# Editing a minibinder against a DnaJ C-terminal domain protein

The target is a chaperone DnaJ C-terminal domain-containing protein from Mesangiospermae.

Target sequence: MFGGGGGRAVKAAPIERKLPCSLEELYKGTTKKMKISREIADASGKTIPVEEILTIDVKPGWKKGTKITFPEKGNEKPNTIASDLVFIIDEKPHPVYTRDGNDLVATQKIPLADALTGHTVHLTTLDGRSLTVPISSVIHPGYEEVVRGEGMPLPKEPSKKGNLRVKFDIKFPARLTPDQKSGVKRLLGQ

Starting binder: MSEEEKKRGKMIIFEVDEDVDEEEYSELQKKALRIIGGPMIFDNAKEFKEEAKKLIKEEEEEEE

Here is the predicted structure of the unmutated complex.
Amino acid sequence: MFGGGGGRAVKAAPIERKLPCSLEELYKGTTKKMKISREIADASGKTIPVEEILTIDVKPGWKKGTKITFPEKGNEKPNTIASDLVFIIDEKPHPVYTRDGNDLVATQKIPLADALTGHTVHLTTLDGRSLTVPISSVIHPGYEEVVRGEGMPLPKEPSKKGNLRVKFDIKFPARLTPDQKSGVKRLLGQ
Amino acid sequence: MSEEEKKRGKMIIFEVDEDVDEEEYSELQKKALRIIGGPMIFDNAKEFKEEAKKLIKEEEEEEE
């Protein structure tokens, strides 16, 4: 057919780029600026460099895989239709949180003594607030503490949020002293 | 380089996550565009600058 998209009007496949975002950025929303540079042909067939800044308004709650398309901003050769430029949201690893849909998951390593007697979790939220989660019950393996409304914003209703799920990795002592062994047997045994 | 990539033309993309010297970056972009054979994508302005300088240096050495 035609080399420049003449009678067919067919585009090349889009140029796709992952746009890595922190969970903080996806929580609060952010504006990202992308510099693009390309050559375009002028009327004489000479190429001219063109520079452009594309602005992406990342909305709160956007998820990995969200696509932002800039039509015909990808490439332009003589006698072709410029392809689309597509940015695809990606999530950077976070040291405290992982995301599960609209929920956030934080796994806390705690000593066995705290699991048995109570523990207060201290977290910094993705918007920088201090969050304190006191737990007075016994934290058994598989226990999850749910903090309502402390997850990610819902993309279509950002005033609503999912939940924070706090999971626990219970650290057992490598050894106990004889007094500790005796105490544990007396208090938790029959 | 694939025939599909050659048909797409030359392009440079990066995130502007810091203030940059616009004239310096425009010159680096022009020089890099002449060297590359298709789209090149960088994470940020710093990465682009570092890679562009490498590409330009390698091209100048080959012309010797």
């Amino acid at each position: 057919m035609f080399g420049g998209g003449g009678g067919r009007a067919v585009k090349a496949a889009p140029i796709e780029r992952k746009l890595p975002c922190s969970l903080e950025e996806l929580y609060k929303g952010t504006t990202k600026k992308m510099k693009i540079s390309r050559e375009i042909a002028d009327a004489s067939g000479k190429t001219i460099p063109v520079e452009e800044i594309l602005t992406i308004d990342v909305k709160p709650g956007w998820k990995k895989g969200t696509k932002i398309t800039f039509p015909e901003k990808g490439n332009e050769k003589p006698n072709t239709i410029a392809s689309d430029l597509v940015f695809i949201i990606d999530e950077k690893p976070h040291p405290v949180y992982t995301r599960d849909g609209n929920d956030l998951v934080a796994t806390q390593k705690i000593p066995l003594a705290d699991a048995l007697t109570g523990h207060t979790v201290h977290l910094t939220t993705l918007d920088g607030r201090s969050l304190t989660v006191p737990i007075s019950s016994v934290i058994h393996p598989g226990y999850e503490e749910v903090v309502r409304g402390e997850g990610m914003p819902l993309p279509k209703e950002p005033s609503k949020k999912g939940n924070l799920r706090v999971k626990f990795d219970i650290k057992f002592p490598a050894r106990l002293t004889p007094d500790q062994k005796s105490g544990v047997k007396r208090l938790l045994g029959q | 380089m694939s025939e599909e990539e050659k048909k797409r033309g030359k392009m440079i993309i990066f995130e502007v996550d810091e203030d940059v010297d616009e004239e310096e970056y425009s010159e680096l972009q022009k020089k890099a565009l002449r060297i590359i054979g298709g789209p090149m994508i960088f994470d940020n302005a710093k990465e682009f600058k570092e890679e562009a300088k490498k590409l330009i240096k390698e091209e100048e050495e080959e012309e010797e």

All structures and outcomes here are computed predictions about the interface, with nothing measured experimentally.

## The binder's helices

What happens with L to Y at position 33, where the binder's second helix rests against the target's S37, R38 and E39?

The modelled interaction gets much weaker, and the starting sequence remains the working design. The variant has no reliable predicted placement on the target. A likely explanation is that the rigid aromatic ring fits poorly in a space that suits leucine.

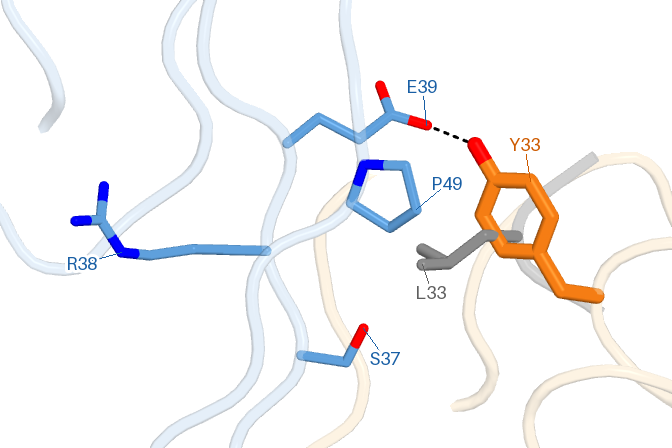
L to Y at position 33 beside target S37, R38, E39 and P49, with the old side chain gray, the new one orange and target residues blue. Here and below, any dashes link polar atoms that lie close in one sampled model; the discussion ignores those that don't recur across predictions.

In the first helix, binder K6 makes a backbone hydrogen bond to target K77. How does K to V at position 6 fare?

It is predicted to be harmless, but brings no gain and is not kept. Valine has no consistent contact with the target, which suggests that the bond to K77 contributes little.

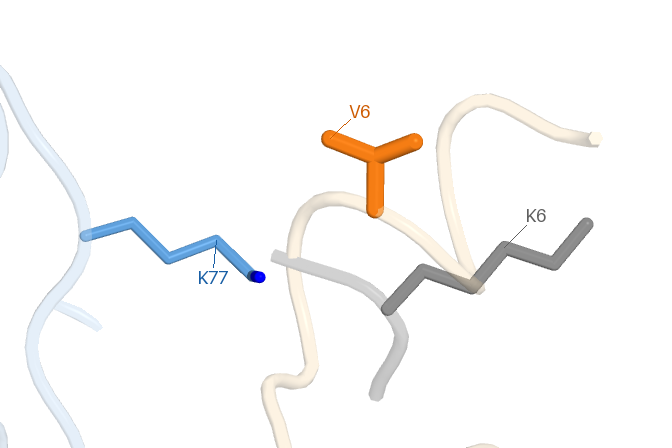
K to V at position 6, shown with target K77.

Binder K7 only grazes target K77, while binder S26 hydrogen-bonds to target E51. What follows from K to R at position 7 together with S to A at position 26?

This variant is expected to be a weaker binder and is set aside. R7 still only grazes K77, and K6 loses its bond there. Alanine has no hydroxyl to offer E51 and scarcely reaches it. That lost bond is a plausible cause, although the paired edits cannot be judged separately.

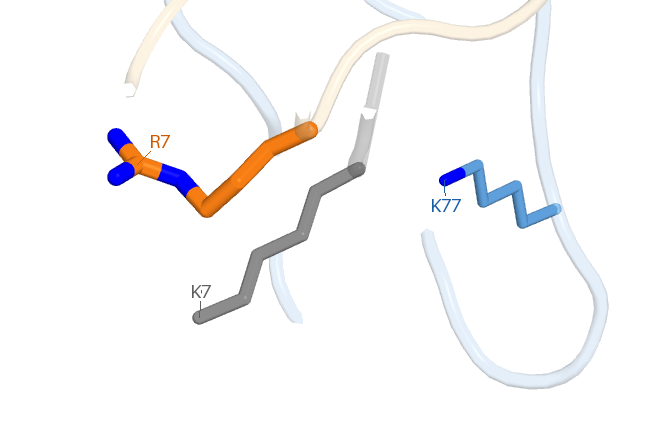
K to R at position 7, shown with target K77.

What about K to Q at position 6, again replacing the lysine that bonds to target K77?

The modelled interaction is essentially unchanged, so the working design stays. Q6 merely brushes K77. With both valine and glutamine tolerated, this position appears to ask little of its side chain.

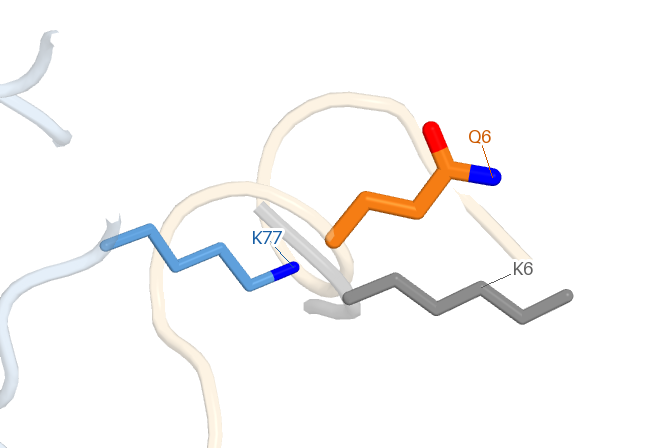
K to Q at position 6, shown with target K77.

## The second strand

Binder P39 lies against target I15. What does P to I at position 39 do?

The edit is predicted to be helpful and enters the working design. I39 touches I15 and also target N75, while binder K7 gains a backbone hydrogen bond to K77. A branched hydrophobic side chain suits a neighbor like I15, and replacing proline restores a backbone NH, which probably suits the strand.

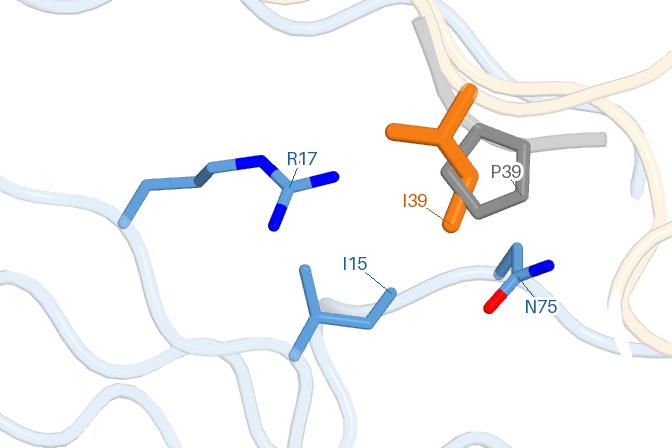
P to I at position 39, with target I15, R17 and N75.

Further along, binder I41 leans on target R17. What is the effect of I to F at position 41?

The modelled interaction gets stronger, and F41 is carried forward. Its partner is still R17, so no new partner explains the gain. An aromatic face can lie along arginine's chain and flat, positively charged tip, which may make the same contact more favorable.

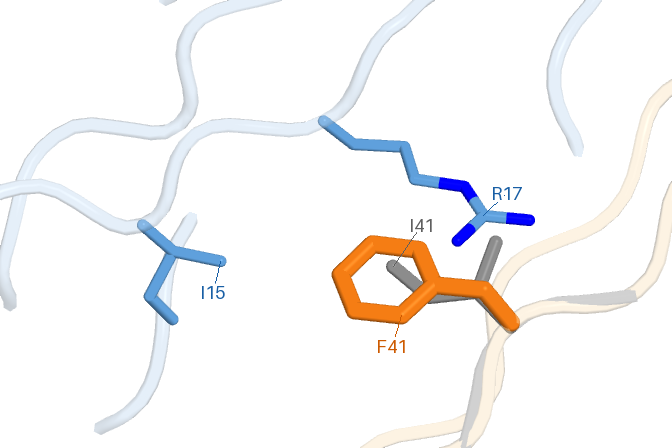
I to F at position 41, with target I15 and R17.

## The second helix

Binder Q29 sits against target K35 and S37 and hydrogen-bonds to both. How does Q to H at position 29 compare?

The edit is predicted to be harmful, so glutamine stays. H29 touches K35, S37 and now E51, but the hydrogen bonds are gone, as is the one from binder K7 to K77. The stiffer ring probably cannot place its polar atoms where glutamine's flexible amide does.

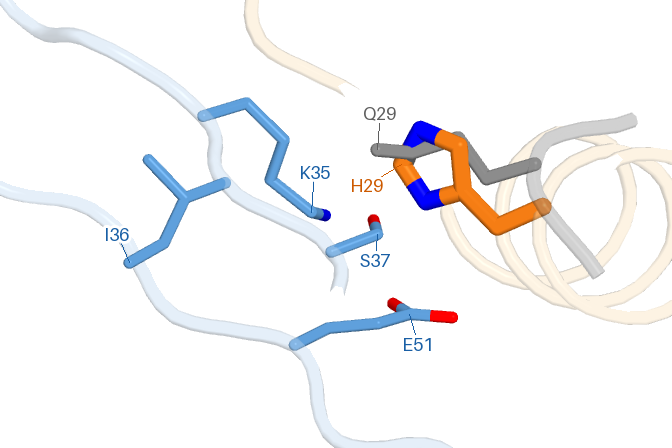
Q to H at position 29, with target K35, I36, S37 and E51.

In the working design, binder L33 contacts target S37, R38, E39 and P49. What comes of L to R at position 33?

A weaker binder is expected, and leucine is retained. R33 forms a salt bridge with E39 but keeps its close packing only with S37. Elsewhere, binder R8 meets target A13 and binder E22 pairs with K35, while Q29 loses its hydrogen bond to S37. The new charge pairs apparently cannot repay the lost fit. Together with the tyrosine variant, this points to a site that prefers a compact nonpolar side chain.

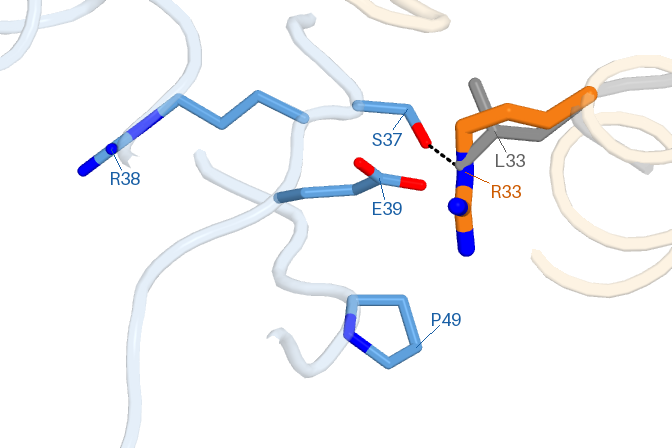
L to R at position 33, with target S37, R38, E39 and P49.

## The strands and their neighboring loops

Binder F14, in the first strand, lies against target K35 and pairs with its backbone; M40, in the second, has no consistent target contact. What results from F to Y at position 14 with M to Q at position 40?

The pair is predicted to be helpful, and both edits join the working design. Y14 keeps the contacts of F14, and Q40 stays clear of the target. Binder K30 gains contact with target P49, while Q29 loses its packing against K35. These shifts do not clearly explain the gain, and neither edit can be credited alone.

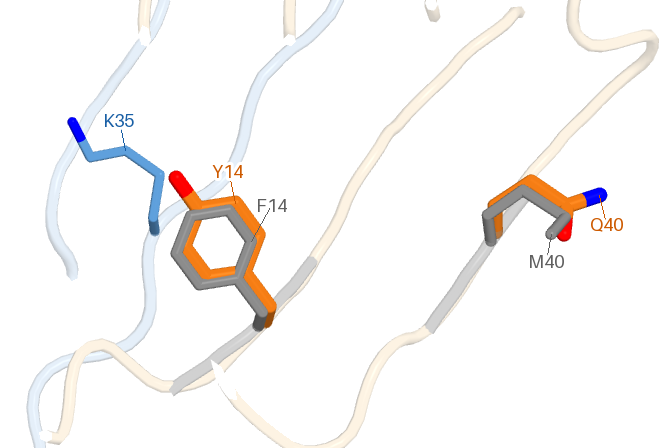
F to Y at position 14 and M to Q at position 40, with target K35.

Binder R8, in a loop, hydrogen-bonds to the backbone of target A13, and binder I12 pairs backbone to backbone with target S37. What happens with R to Y at position 8 plus I to H at position 12?

The modelled interaction gets far weaker, and both edits are dropped. No dependable bound arrangement emerges, so new contacts cannot be read. Isoleucine favors strand geometry, and its loss may unsettle the pairing with S37, but the tyrosine could also be responsible.

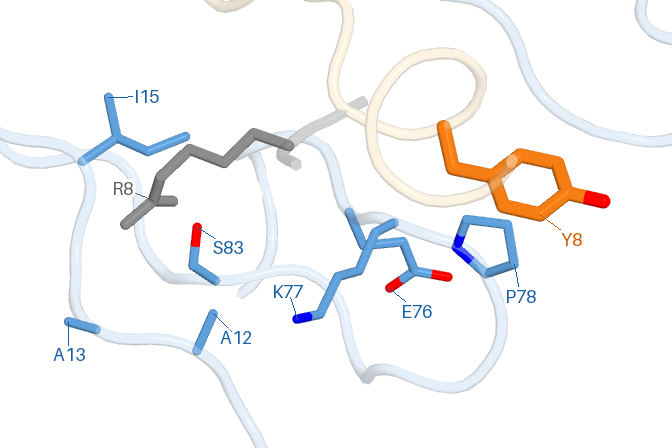
R to Y at position 8, with the variant laid onto the earlier design's pose, near target A12, A13, I15, E76, K77, P78 and S83.

Binder M11 nestles among target I36, R38, G74 and N75, next to the I12 pairing with S37. How do M to Q at position 11 and I to S at position 12 fare together?

This variant is expected to be a much weaker binder and is discarded. Its position on the target is too uncertain to interpret. Making both side chains polar plausibly costs hydrophobic packing and strand stability, though each edit's share is unknown.

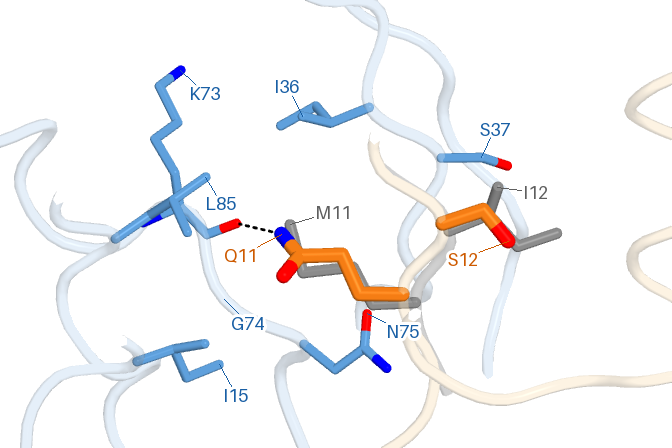
M to Q at position 11 and I to S at position 12, with target I15, I36, S37, K73, G74, N75 and L85.

Binder G9, in the loop before the first strand, only skims target N75, E76 and K77. What does G to Y at position 9 bring?

It is predicted to be harmful, and glycine stays. Y9 settles against those residues and hydrogen-bonds to the backbone of E76. However, binder M11 loses contact with N75, and binder I13 with F87. The bulkier, less flexible loop may pull the strand out of its seat.

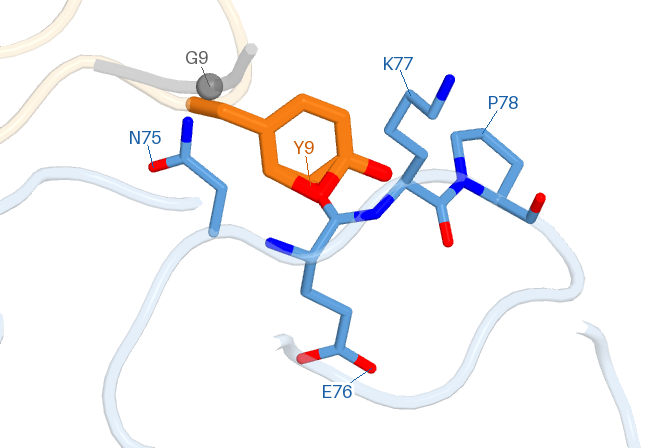
G to Y at position 9, with target N75, E76, K77 and P78.

Binder F41 rests on target R17. What is the result of F to Y at position 41?

The modelled interaction holds about level, and the working design keeps phenylalanine. Y41 touches I15 as well as R17, while binder K30 loses contact with P49. The shared aromatic ring seems to be what counts, with the hydroxyl adding no net benefit.

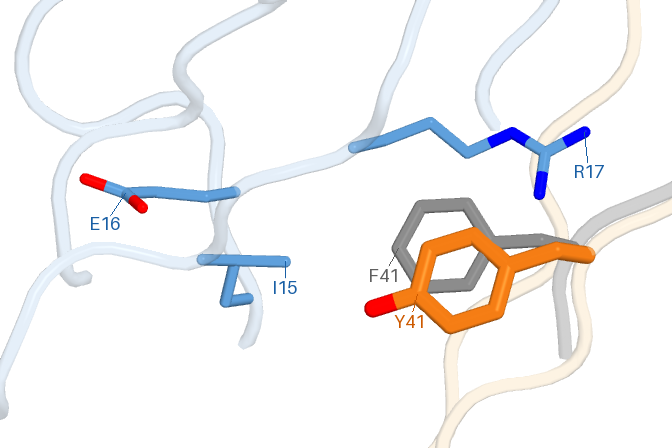
F to Y at position 41, with target I15, E16 and R17.

What follows from R to Q at position 8 alone, replacing the arginine bonded to the backbone of target A13?

The edit is predicted to be harmless, without earning a place in the working design. Q8 loses that bond and only brushes K77, so the bond looks dispensable. This raises suspicion of H12 in the earlier pair, though a bulky tyrosine at position 8 may behave differently from glutamine.

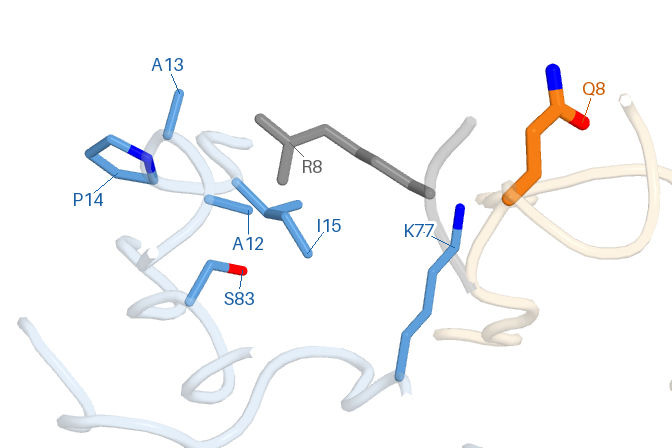
R to Q at position 8, with target A12, A13, P14, I15, K77 and S83.

Just past the first strand, binder V16 pairs with the backbone of target K33 and lies against K35. How does V to D at position 16 turn out?

A far weaker binder is expected, so valine remains. D16 keeps the backbone bond and touches both lysines, and binder G9 gains a backbone hydrogen bond to N75. These contacts do not explain the drop. Aspartate forms no salt bridge here, so one possibility is that its charge is partly buried without compensation.

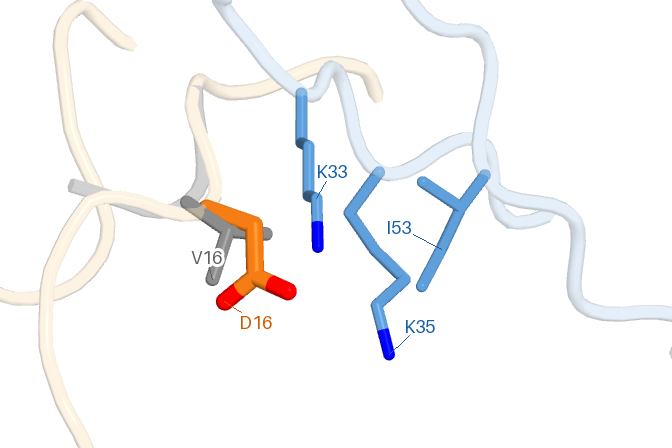
V to D at position 16, with target K33, K35 and I53.

Binder I39 now contacts target I15 alone. What does I to V at position 39 change?

The modelled interaction is about as strong as before, and isoleucine is kept. V39 still meets I15, and binder G9 gains a backbone hydrogen bond to N75. Either branched residue seems adequate, so the earlier gain over proline probably reflects strand preference more than extra reach.

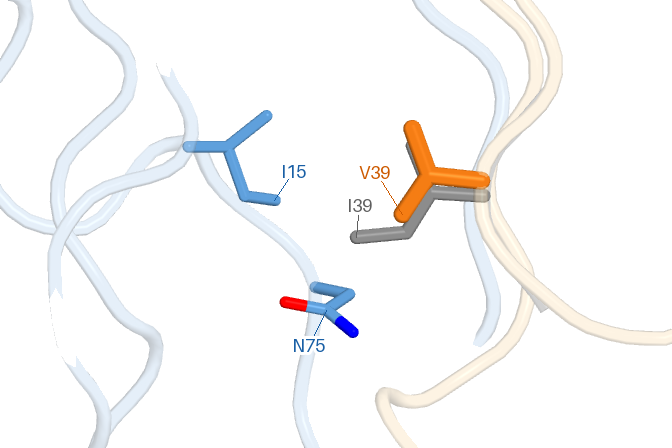
I to V at position 39, with target I15 and N75.

Binder I12 pairs with the backbone of target S37, while binder R34, in the second helix, hardly reaches target E39. What happens with I to P at position 12 and R to Q at position 34?

The combination is predicted to be very harmful and is not adopted. The variant finds no trustworthy placement on the target. Proline lacks the backbone NH used in strand pairing, making it the likelier cause, although the edits are not separated.

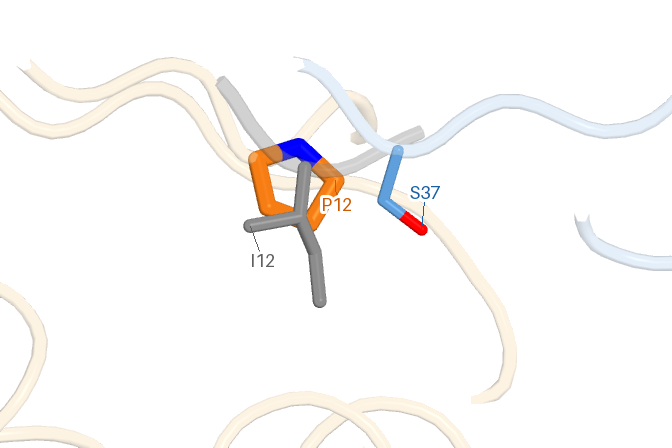
I to P at position 12, shown with target S37.

## What this target wants from a binder

The best design carries F to Y at position 14, P to I at position 39, M to Q at position 40 and I to F at position 41. It is expected to be a much stronger binder than the start, and its interface is predicted with confidence.

Final binder: MSEEEKKRGKMIIYEVDEDVDEEEYSELQKKALRIIGGIQFFDNAKEFKEEAKKLIKEEEEEEE

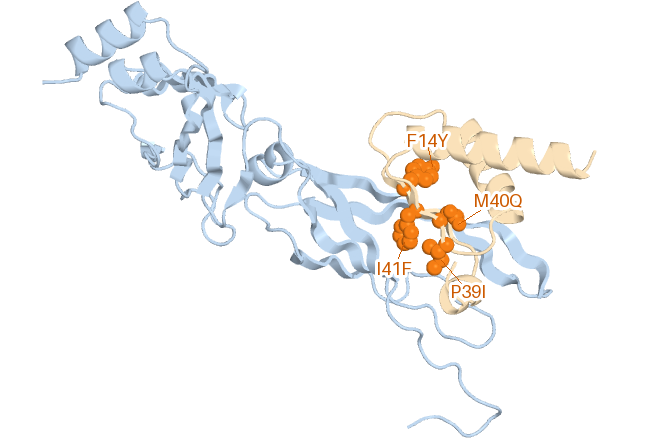
The whole final complex, with the target pale blue, the binder pale orange and side chains that differ from the start as orange spheres.

The predictions favor a binder strand that pairs with the target's backbone, joining binder positions 12, 14 and 16 to target S37, K35 and K33. They favor isoleucine at 12, where every replacement fares badly, though always alongside another edit. Either F or Y serves at 14, and valine is preferred to aspartate at 16. Hydrophobic M11 and I13 cover the patch around target I36, with I13 reaching L85 and F87. The binder's salt bridges, E15 to target K32 and D43 to target R17, are present at start and finish but are never tested.

On the second strand, the predictions favor I or V at 39 against target I15, and an aromatic ring at 41 against R17. On the second helix, they favor leucine at 33, glutamine at 29 and, less certainly, serine at 26 for its bond to target E51. Positions 6 and 8 tolerate the single edits tried.

The edits to avoid, by these predictions, are proline in the strands, polar replacements at 11 and 12 together, a negative charge at 16, and bulk at 9 or 33. An added hydrogen bond or salt bridge appears to be a poor trade when it disturbs the existing packing.